Biochemist: The target is the ribosome assembly RNA-binding protein YhbY, from Spirochaetota: METLKASDKKKLKQISHGMQPVIMLGKNGLTDALIKALKIELENHEVVKVRFQKFQDEKNDMIEGLASMTESTIIKIIGNVAVLYKKSSDPEKNIL

The starting nanobody is: EVQLVESGGGLVQAGGSLRLSCVASGITLRGRFLAWYRQPPGNERDWVATIGRRSIWYADSVKGRFTVSRDNAKNTLYLQMNSLEPEDTATYYCWDGALQIWGQGTLVTVSS

The predicted pose of the binder on its target:
């Protein structure tokens, strides 16, 4: 995985505006099914919004855990939404 | 300079146990989210386990057999691997996602 520059993170934040969350973190937490779904979305779109609904204090830990499980980078967290990024192995999908 | 260095890999018979270590330098591991990944020969890296501030998560394939721990005094992350199977054969890496830093890896070979 390539290290993101500050300018890359700014670009990714701009790209993420207007996107809709496609991955939902529910009461069952970080399940294998959720992780597999997120890996597919990251490979296809590189930037993915994840919405979560549970306890604010656990939110950041679960997002950091999810990023760790998918080899992705946390771009921003606002309210109950986290933006994650991972470079796709398909060069035609690369947005940076 | 920040480095993660894995050790403890080797050859072990199926059913056996190994403990891997990941020693960090240039950064304090306390409170950080750290992961173990593994790369089977000829395959992509797969997530194994993550230790966070208050929680530890495991891939389904290793639950009940592998245990992650952190020794803050030694600045070391551990992976205890029990009931090893030939499918556990891989190079094991520790990883810090915030810094996006990998160790060099340590090879585990499980013979049948």
């Amino acid at each position: 995985m390539e290290t993101l520059k500050a300018s890359d993170k700014k670009k990714l934040k701009q790209i993420s505006h207007g996107m809709q969350p496609v991955i939902m973190l529910g009461k069952n937490g970080l399940t294998d099914a959720l992780i597999k779904a997120l890996k597919i979305e990251l490979e296809n779109h590189e930037v993915v919004k994840v919405r979560f609904q549970k306890f604010q204090d656990e939110k950041n830990d679960m997002i950091e855990g999810l990023a760790s499980m998918t080899e992705s980078t946390i771009i921003k967290i606002i309210g109950n939404v986290a933006v994650l990024y991972k470079k796709s192995s398909d060069p035609e999908k690369n947005i940076l | 300079e920040v480095q993660l260095v894995e050790s403890g890999g080797g050859l072990v018979q199926a059913g056996g146990s190994l403990r891997l270590s990941c020693v960090a330098s240039g950064i304090t591991l306390r409170g950080r989210f750290l992961a173990w990944y593994r790369q089977p020969p000829g395959n992509e890296r797969d997530w194994v386990a993550t230790i966070g501030r208050r929680s530890i998560w495991y891939a389904d394939s290793v639950k009940g057999r592998f245990t992650v721990s952190r020794d803050n005094a030694k600045n070391t992350l551990y992976l205890q691997m029990n009931s090893l199977e030939p499918e556990d054969t891989a190079t094991y890496y520790c990883w810090d996602g915030a810094l996006q830093i990998w160790g060099q890896g340590t090879l585990v070979t499980v013979s049948s």

Structural biologist: Every structure and outcome here is a computed prediction, not a measurement.

Biochemist: Numbering sequentially along each chain, the first step puts lysine in place of the binder's Arg53, which salt-bridges target Asp61 and Glu64, and asparagine in place of Gln100, which touches target Met1 and hydrogen-bonds to Thr73. Is this a better binder?

Structural biologist: No, it is predicted to be far poorer, so the starting design remains the incumbent. No reliable complex emerges, and neither swap can be blamed individually.

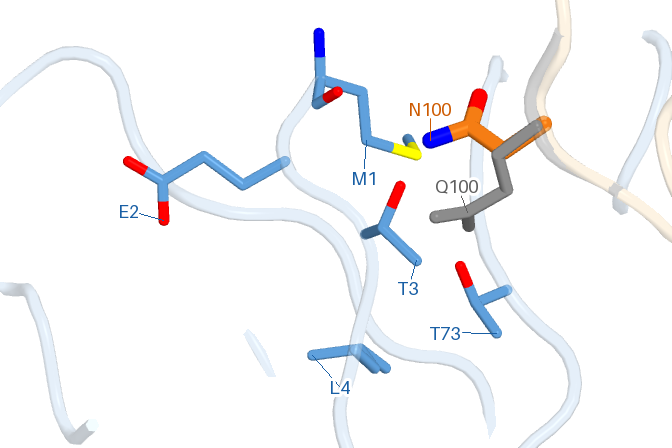
Asparagine (orange) in place of Gln100 (gray), overlaid on the earlier pose, near target Met1, Glu2 and Thr73 (blue). These views use one predicted model apiece and draw its polar contacts as dashes; the description keeps to bonds found in a majority of the models.

Biochemist: Next come isoleucine in place of Thr50, which hydrogen-bonds to target Ser68, and proline in place of Gln100, beside target Met1 and Thr73. Do they affect binding?

Structural biologist: Yes, they greatly weaken predicted binding, leaving the pose uncertain. Isoleucine lacks the hydroxyl and proline constrains the backbone; either could matter.

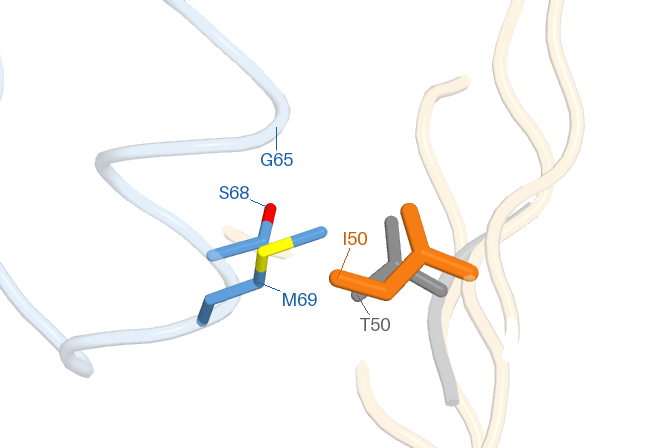
Isoleucine in place of Thr50, near target Gly65, Ser68 and Met69.

Biochemist: How does binding shift with tyrosine in place of Arg53, the CDR2 partner of target Asp61 and Glu64?

Structural biologist: Downward, in the prediction. There is no dependable pose, but a neutral ring presumably suits those carboxylates less than a positive charge does.

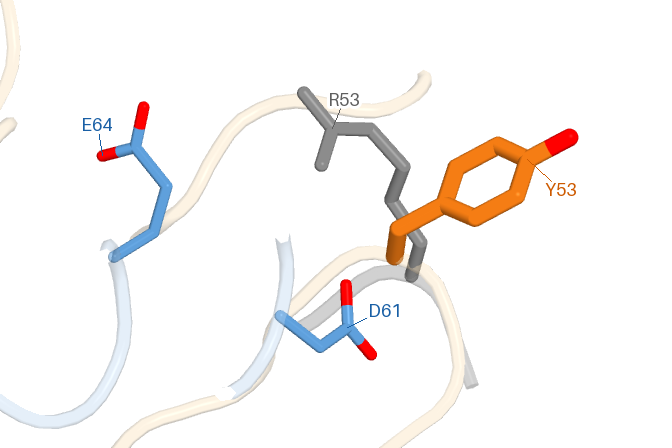
Tyrosine in place of Arg53, near target Asp61 and Glu64.

Biochemist: Take threonine in place of Ala35, which grazes target Ser68, with arginine in place of Ser55, which has no lasting contact. Worth pursuing?

Structural biologist: Yes, it is predicted to bind better and becomes the incumbent. Arg55 salt-bridges target Glu58 and Thr35 still only grazes Ser68, while the binder's Thr50 loses its hydrogen bond there. The new charge pair is the likelier benefit, though the swaps come together.

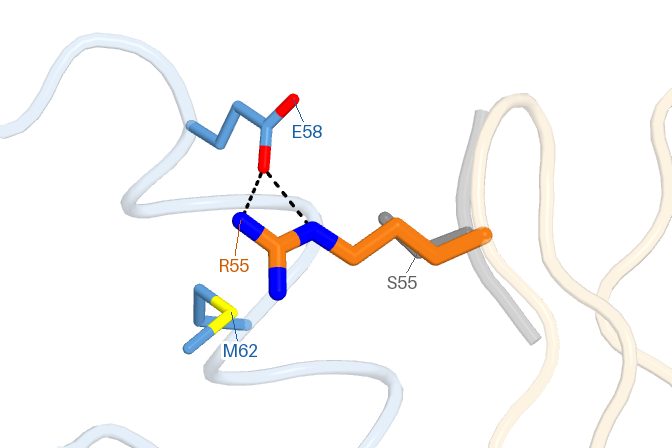
Arginine in place of Ser55, near target Glu58 and Met62.

Biochemist: Now leucine in place of Phe33, which lies against target Asp61, Glu64 and Gly65, and valine in place of Arg55, the partner of target Glu58. Does that beat the incumbent?

Structural biologist: No, it is modelled as far poorer. Leu33 misses Asp61 and Val55 makes no stable contact. The binder's Trp57 picks up Asp61, but its Arg53 loses the bridge to Glu64. Both packing and charge pairing seem to suffer.

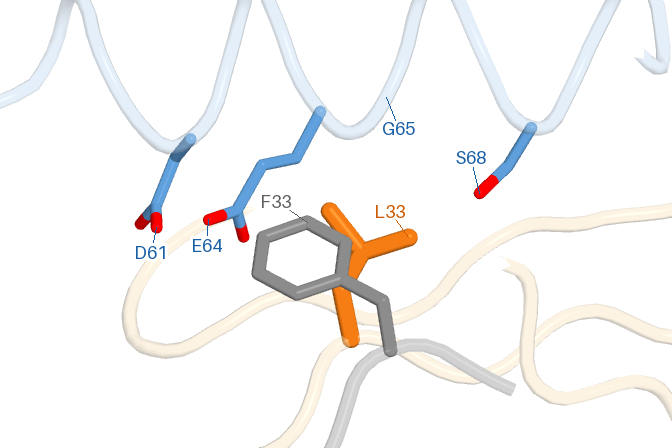
Leucine in place of Phe33, near target Asp61, Glu64, Gly65 and Ser68.

Biochemist: Does leucine in place of Phe33, on that same patch, do anything alone?

Structural biologist: Yes, it sharply weakens computed binding. Leucine keeps target Glu64 and Gly65 but loses Asp61. Glycine leaves a helix surface exposed, and a flat ring probably covers it better than a shorter, branched chain.

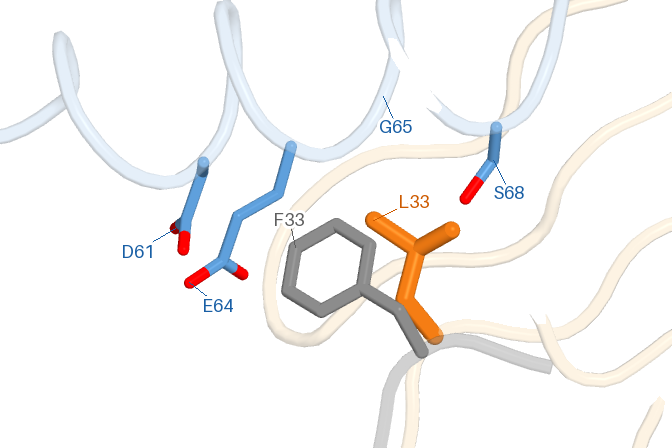
Leucine in place of Phe33, beside target Asp61, Glu64 and Gly65.

Biochemist: How does binding shift with serine in place of Thr35, which brushes target Ser68 from CDR1?

Structural biologist: It doesn't appreciably shift in the prediction, so Thr35 stays. Serine brushes Ser68 too, and the binder's Arg55 gains contact with target Met62. Threonine's methyl seems dispensable.

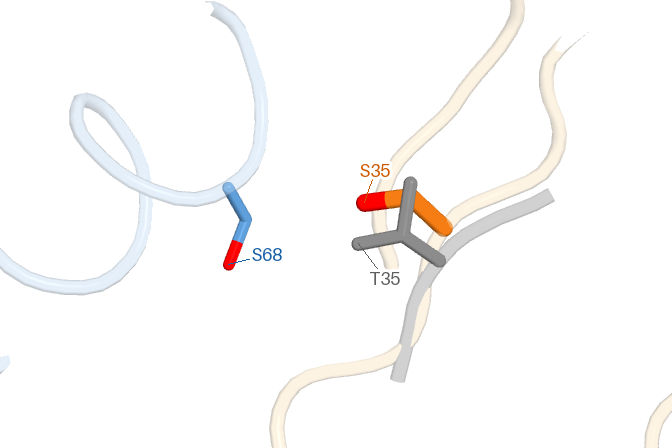
Serine in place of Thr35, near target Ser68.

Biochemist: Is phenylalanine in place of Ile101, which rests against target Met1, worth pursuing?

Structural biologist: Not for binding, which is predicted to be about unchanged, so Ile101 stays. The ring finds no lasting partner, suggesting that this contact with the target's terminus matters little.

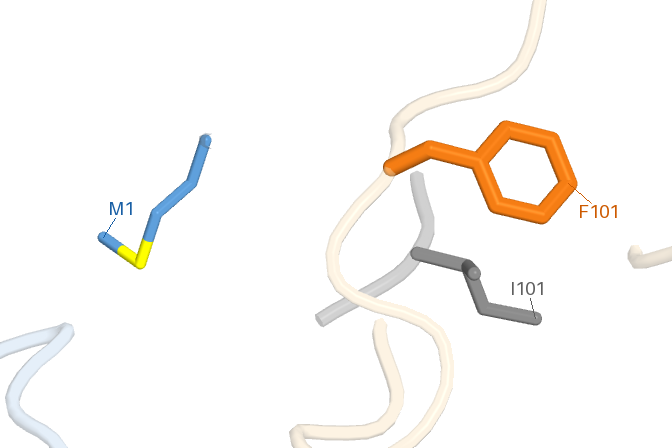
Phenylalanine in place of Ile101, near target Met1.

Biochemist: Consider tryptophan in place of Phe33, over target Asp61, Glu64 and Gly65, with asparagine in place of Gln100, now just skimming target Met1, Glu2, Ser72 and Thr73. A better binder?

Structural biologist: No, it is predicted to be much poorer, with no trustworthy pose. Tryptophan may be too bulky, but its effect cannot be separated from asparagine's.

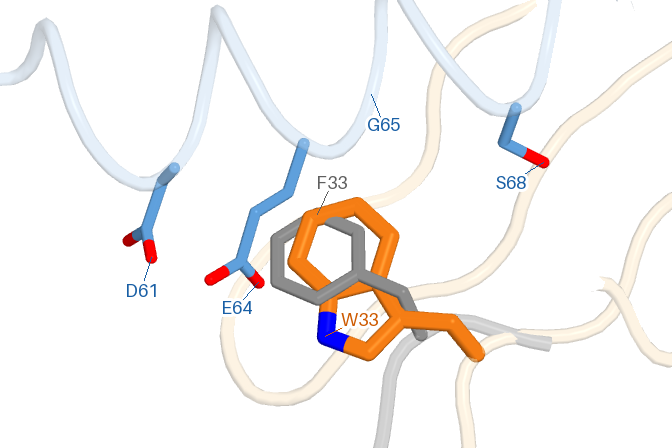
Tryptophan in place of Phe33, near target Asp61, Glu64 and Gly65.

Biochemist: Does leucine in place of Arg55, which pairs with target Glu58, change binding?

Structural biologist: Yes, it weakens modelled binding. Leucine merely grazes target Met62, which apparently cannot make up for the salt bridge.

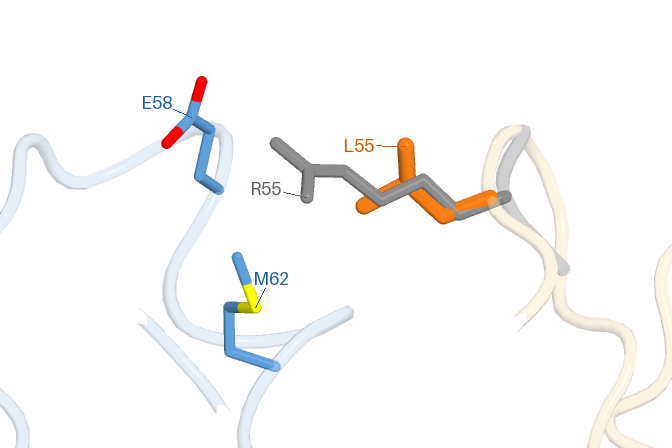
Leucine in place of Arg55, near target Glu58 and Met62.

Biochemist: How does binding shift with valine in place of Ala59, a CDR2 residue without a regular target contact?

Structural biologist: Upward, by prediction, and Val59 joins the incumbent. It only brushes target Asp32, so the contacts do not really explain the gain.

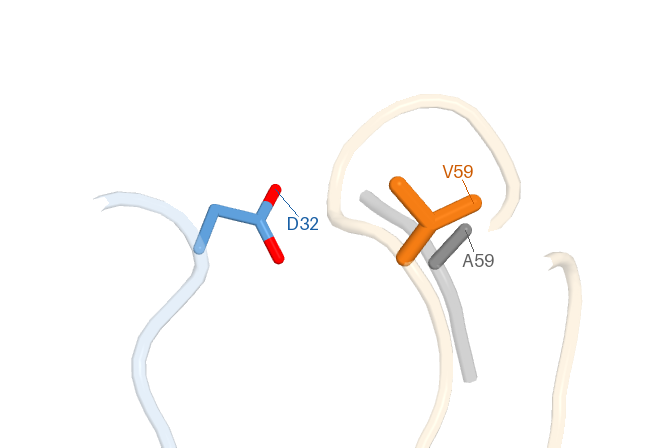
Valine in place of Ala59, near target Asp32.

Biochemist: Is serine in place of Arg53, which bridges target Asp61 and Glu64, worth pursuing?

Structural biologist: No, it is expected to bind far worse. Serine hydrogen-bonds to Asp61, and the binder's Arg54 gains a hydrogen bond to the backbone of target Asp57. These seem poor substitutes for a long, charged side chain spanning both acids.

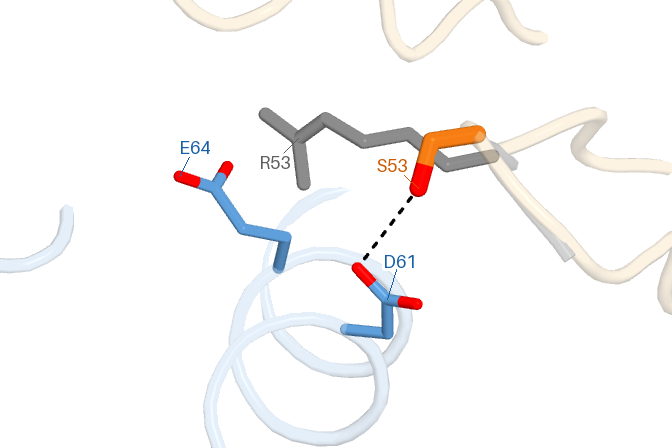
Serine in place of Arg53, near target Asp61 and Glu64.

Biochemist: Does lysine in place of Arg55, currently bridging target Glu58 and lying against Met62, improve on the incumbent?

Structural biologist: No, it makes a poorer predicted binder. Lysine holds no stable contact, although the binder's Arg54 again bonds to the backbone of target Asp57. Charge alone appears insufficient; arginine's reach and broad guanidinium group probably matter.

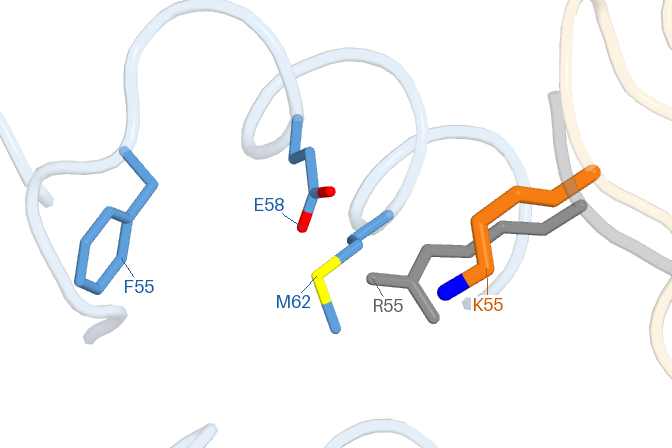
Lysine in place of Arg55, near target Phe55, Glu58 and Met62.

Biochemist: This step puts asparagine in place of Phe33, over target Asp61, Glu64 and Gly65, and leucine in place of Trp57, against target Leu30, Gly65 and Met69. Any effect?

Structural biologist: Yes, predicted binding weakens greatly, and no convincing pose remains. Removing both rings plausibly strips away much of the packing, though their shares are unresolved.

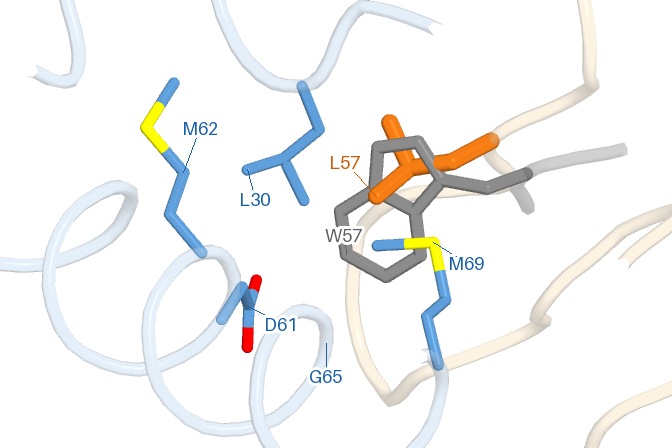
Leucine in place of Trp57, near target Leu30, Gly65 and Met69.

Biochemist: How does binding shift with alanine in place of Thr35, which grazes target Ser68, and threonine in place of Gly97, which has no settled contact?

Structural biologist: Computed binding shifts upward, and both swaps enter the incumbent. Thr97, in CDR3, nestles against target Ala67 and Ser68 and hydrogen-bonds to the latter, which Ala35 still just grazes. The binder's Thr50 regains its bond to Ser68, and its Gln100 bonds to the backbone of target Ser72. Thr97 is the likelier contributor, though it is not tested alone.

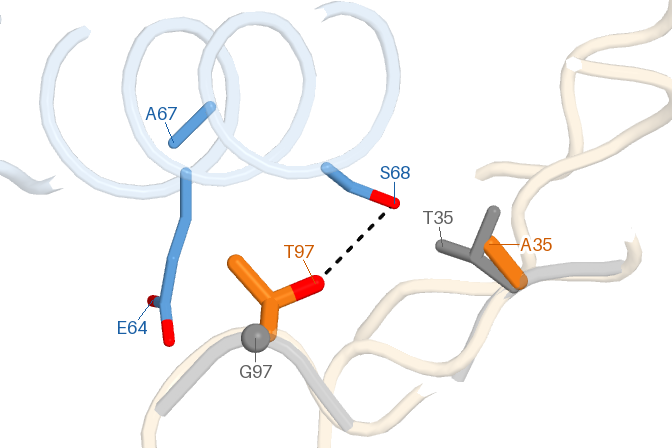
Threonine in place of Gly97 and alanine in place of Thr35, near target Glu64, Ala67 and Ser68.

Biochemist: Is tyrosine in place of Trp95, which leans on target Glu71, worth pursuing?

Structural biologist: Yes, it is predicted to bind better and is carried forward. Tyrosine keeps that contact. The binder's Gln100 moves its hydrogen bond from the backbone of target Ser72 to that of Glu71, where the binder's Tyr37 loses one. A smaller ring may fit more easily, but the contacts give no clear reason.

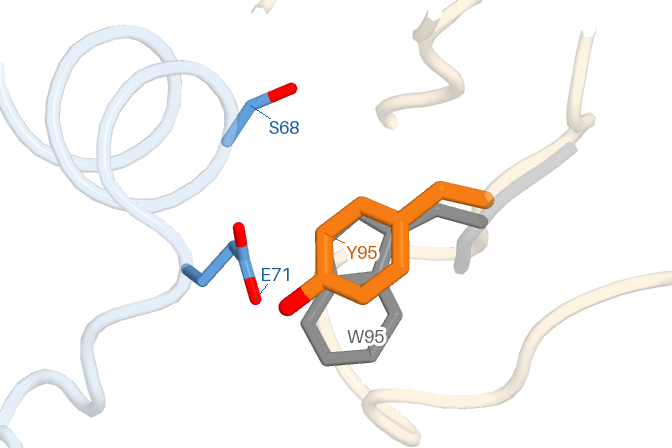
Tyrosine in place of Trp95, near target Ser68 and Glu71.

Biochemist: Does asparagine in place of Trp57, which covers target Leu30, Gly65 and Met69, make a better binder?

Structural biologist: No, a poorer one in the prediction. Asparagine reaches only Met69. The binder's Trp47 loses target Ile35, and its Tyr37 trades packing against target Glu71 for a backbone hydrogen bond. This greasy patch probably needs a large nonpolar face.

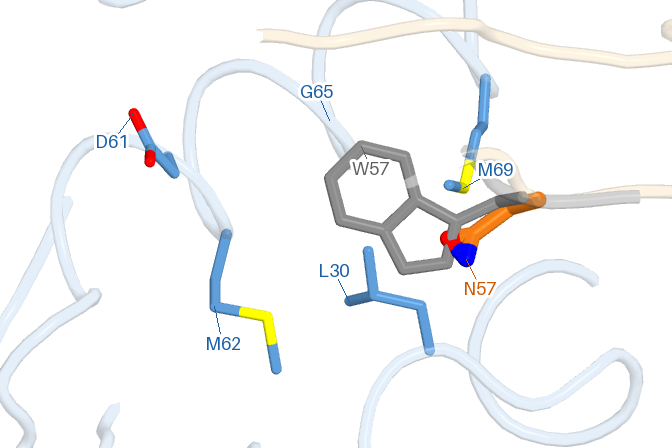
Asparagine in place of Trp57, near target Leu30, Gly65 and Met69.

Biochemist: On this incumbent, does leucine in place of Phe33, still against target Asp61, Glu64 and Gly65, affect binding?

Structural biologist: Yes, it greatly weakens predicted binding. Leucine touches target Glu64 and Ser68. The binder's Arg55 and Trp57 now meet target Asp61, but its Arg53 loses the salt bridge there. Again the ring appears to fit this surface better.

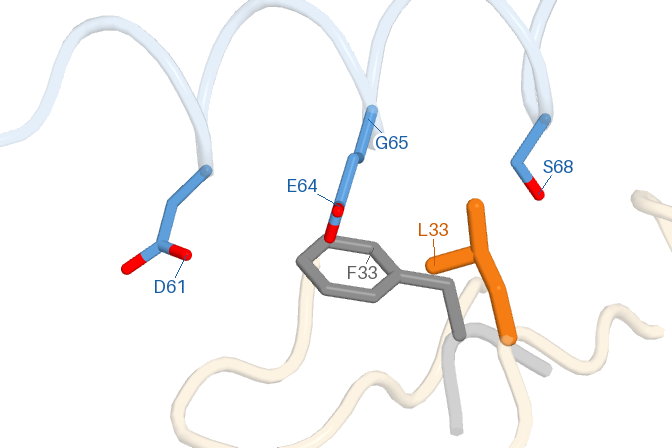
Leucine in place of Phe33, with target Asp61, Glu64, Gly65 and Ser68.

Biochemist: Which design is best overall?

Structural biologist: The one with arginine in place of Ser55, valine in place of Ala59, tyrosine in place of Trp95 and threonine in place of Gly97. Its interface is confidently modelled, and it is predicted to bind far better than the start: EVQLVESGGGLVQAGGSLRLSCVASGITLRGRFLAWYRQPPGNERDWVATIGRRRIWYVDSVKGRFTVSRDNAKNTLYLQMNSLEPEDTATYYCYDTALQIWGQGTLVTVSS

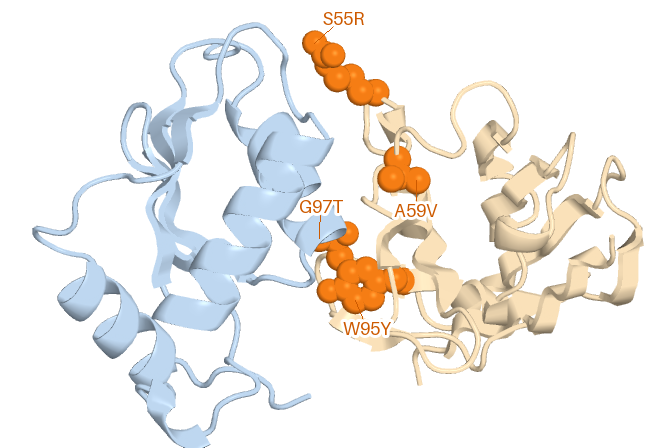
The final complex, with the target pale blue, the binder pale orange and side chains that differ from the start as orange spheres.

Biochemist: What does this target want from a binder?

Structural biologist: The predictions favor arginines at binder positions 53 and 55, alongside the unvaried Arg54, facing target Glu58, Asp61 and Glu64. They favor the binder's Phe33 and Trp57 over the helix around target Gly65, and small hydroxyl-bearing side chains at 50 and 97 beside target Ser68, though neither threonine is tested alone. Tyrosine at 95 suits target Glu71, and valine at 59 helps for unclear reasons. The binder's framework residues Tyr37, Trp47 and Trp102 add contacts but are never varied, while positions 35 and 101 look tolerant.

For predicted binding, avoid neutral residues at 53, leucine or even lysine at 55, leucine at 33, and a small polar side chain at 57.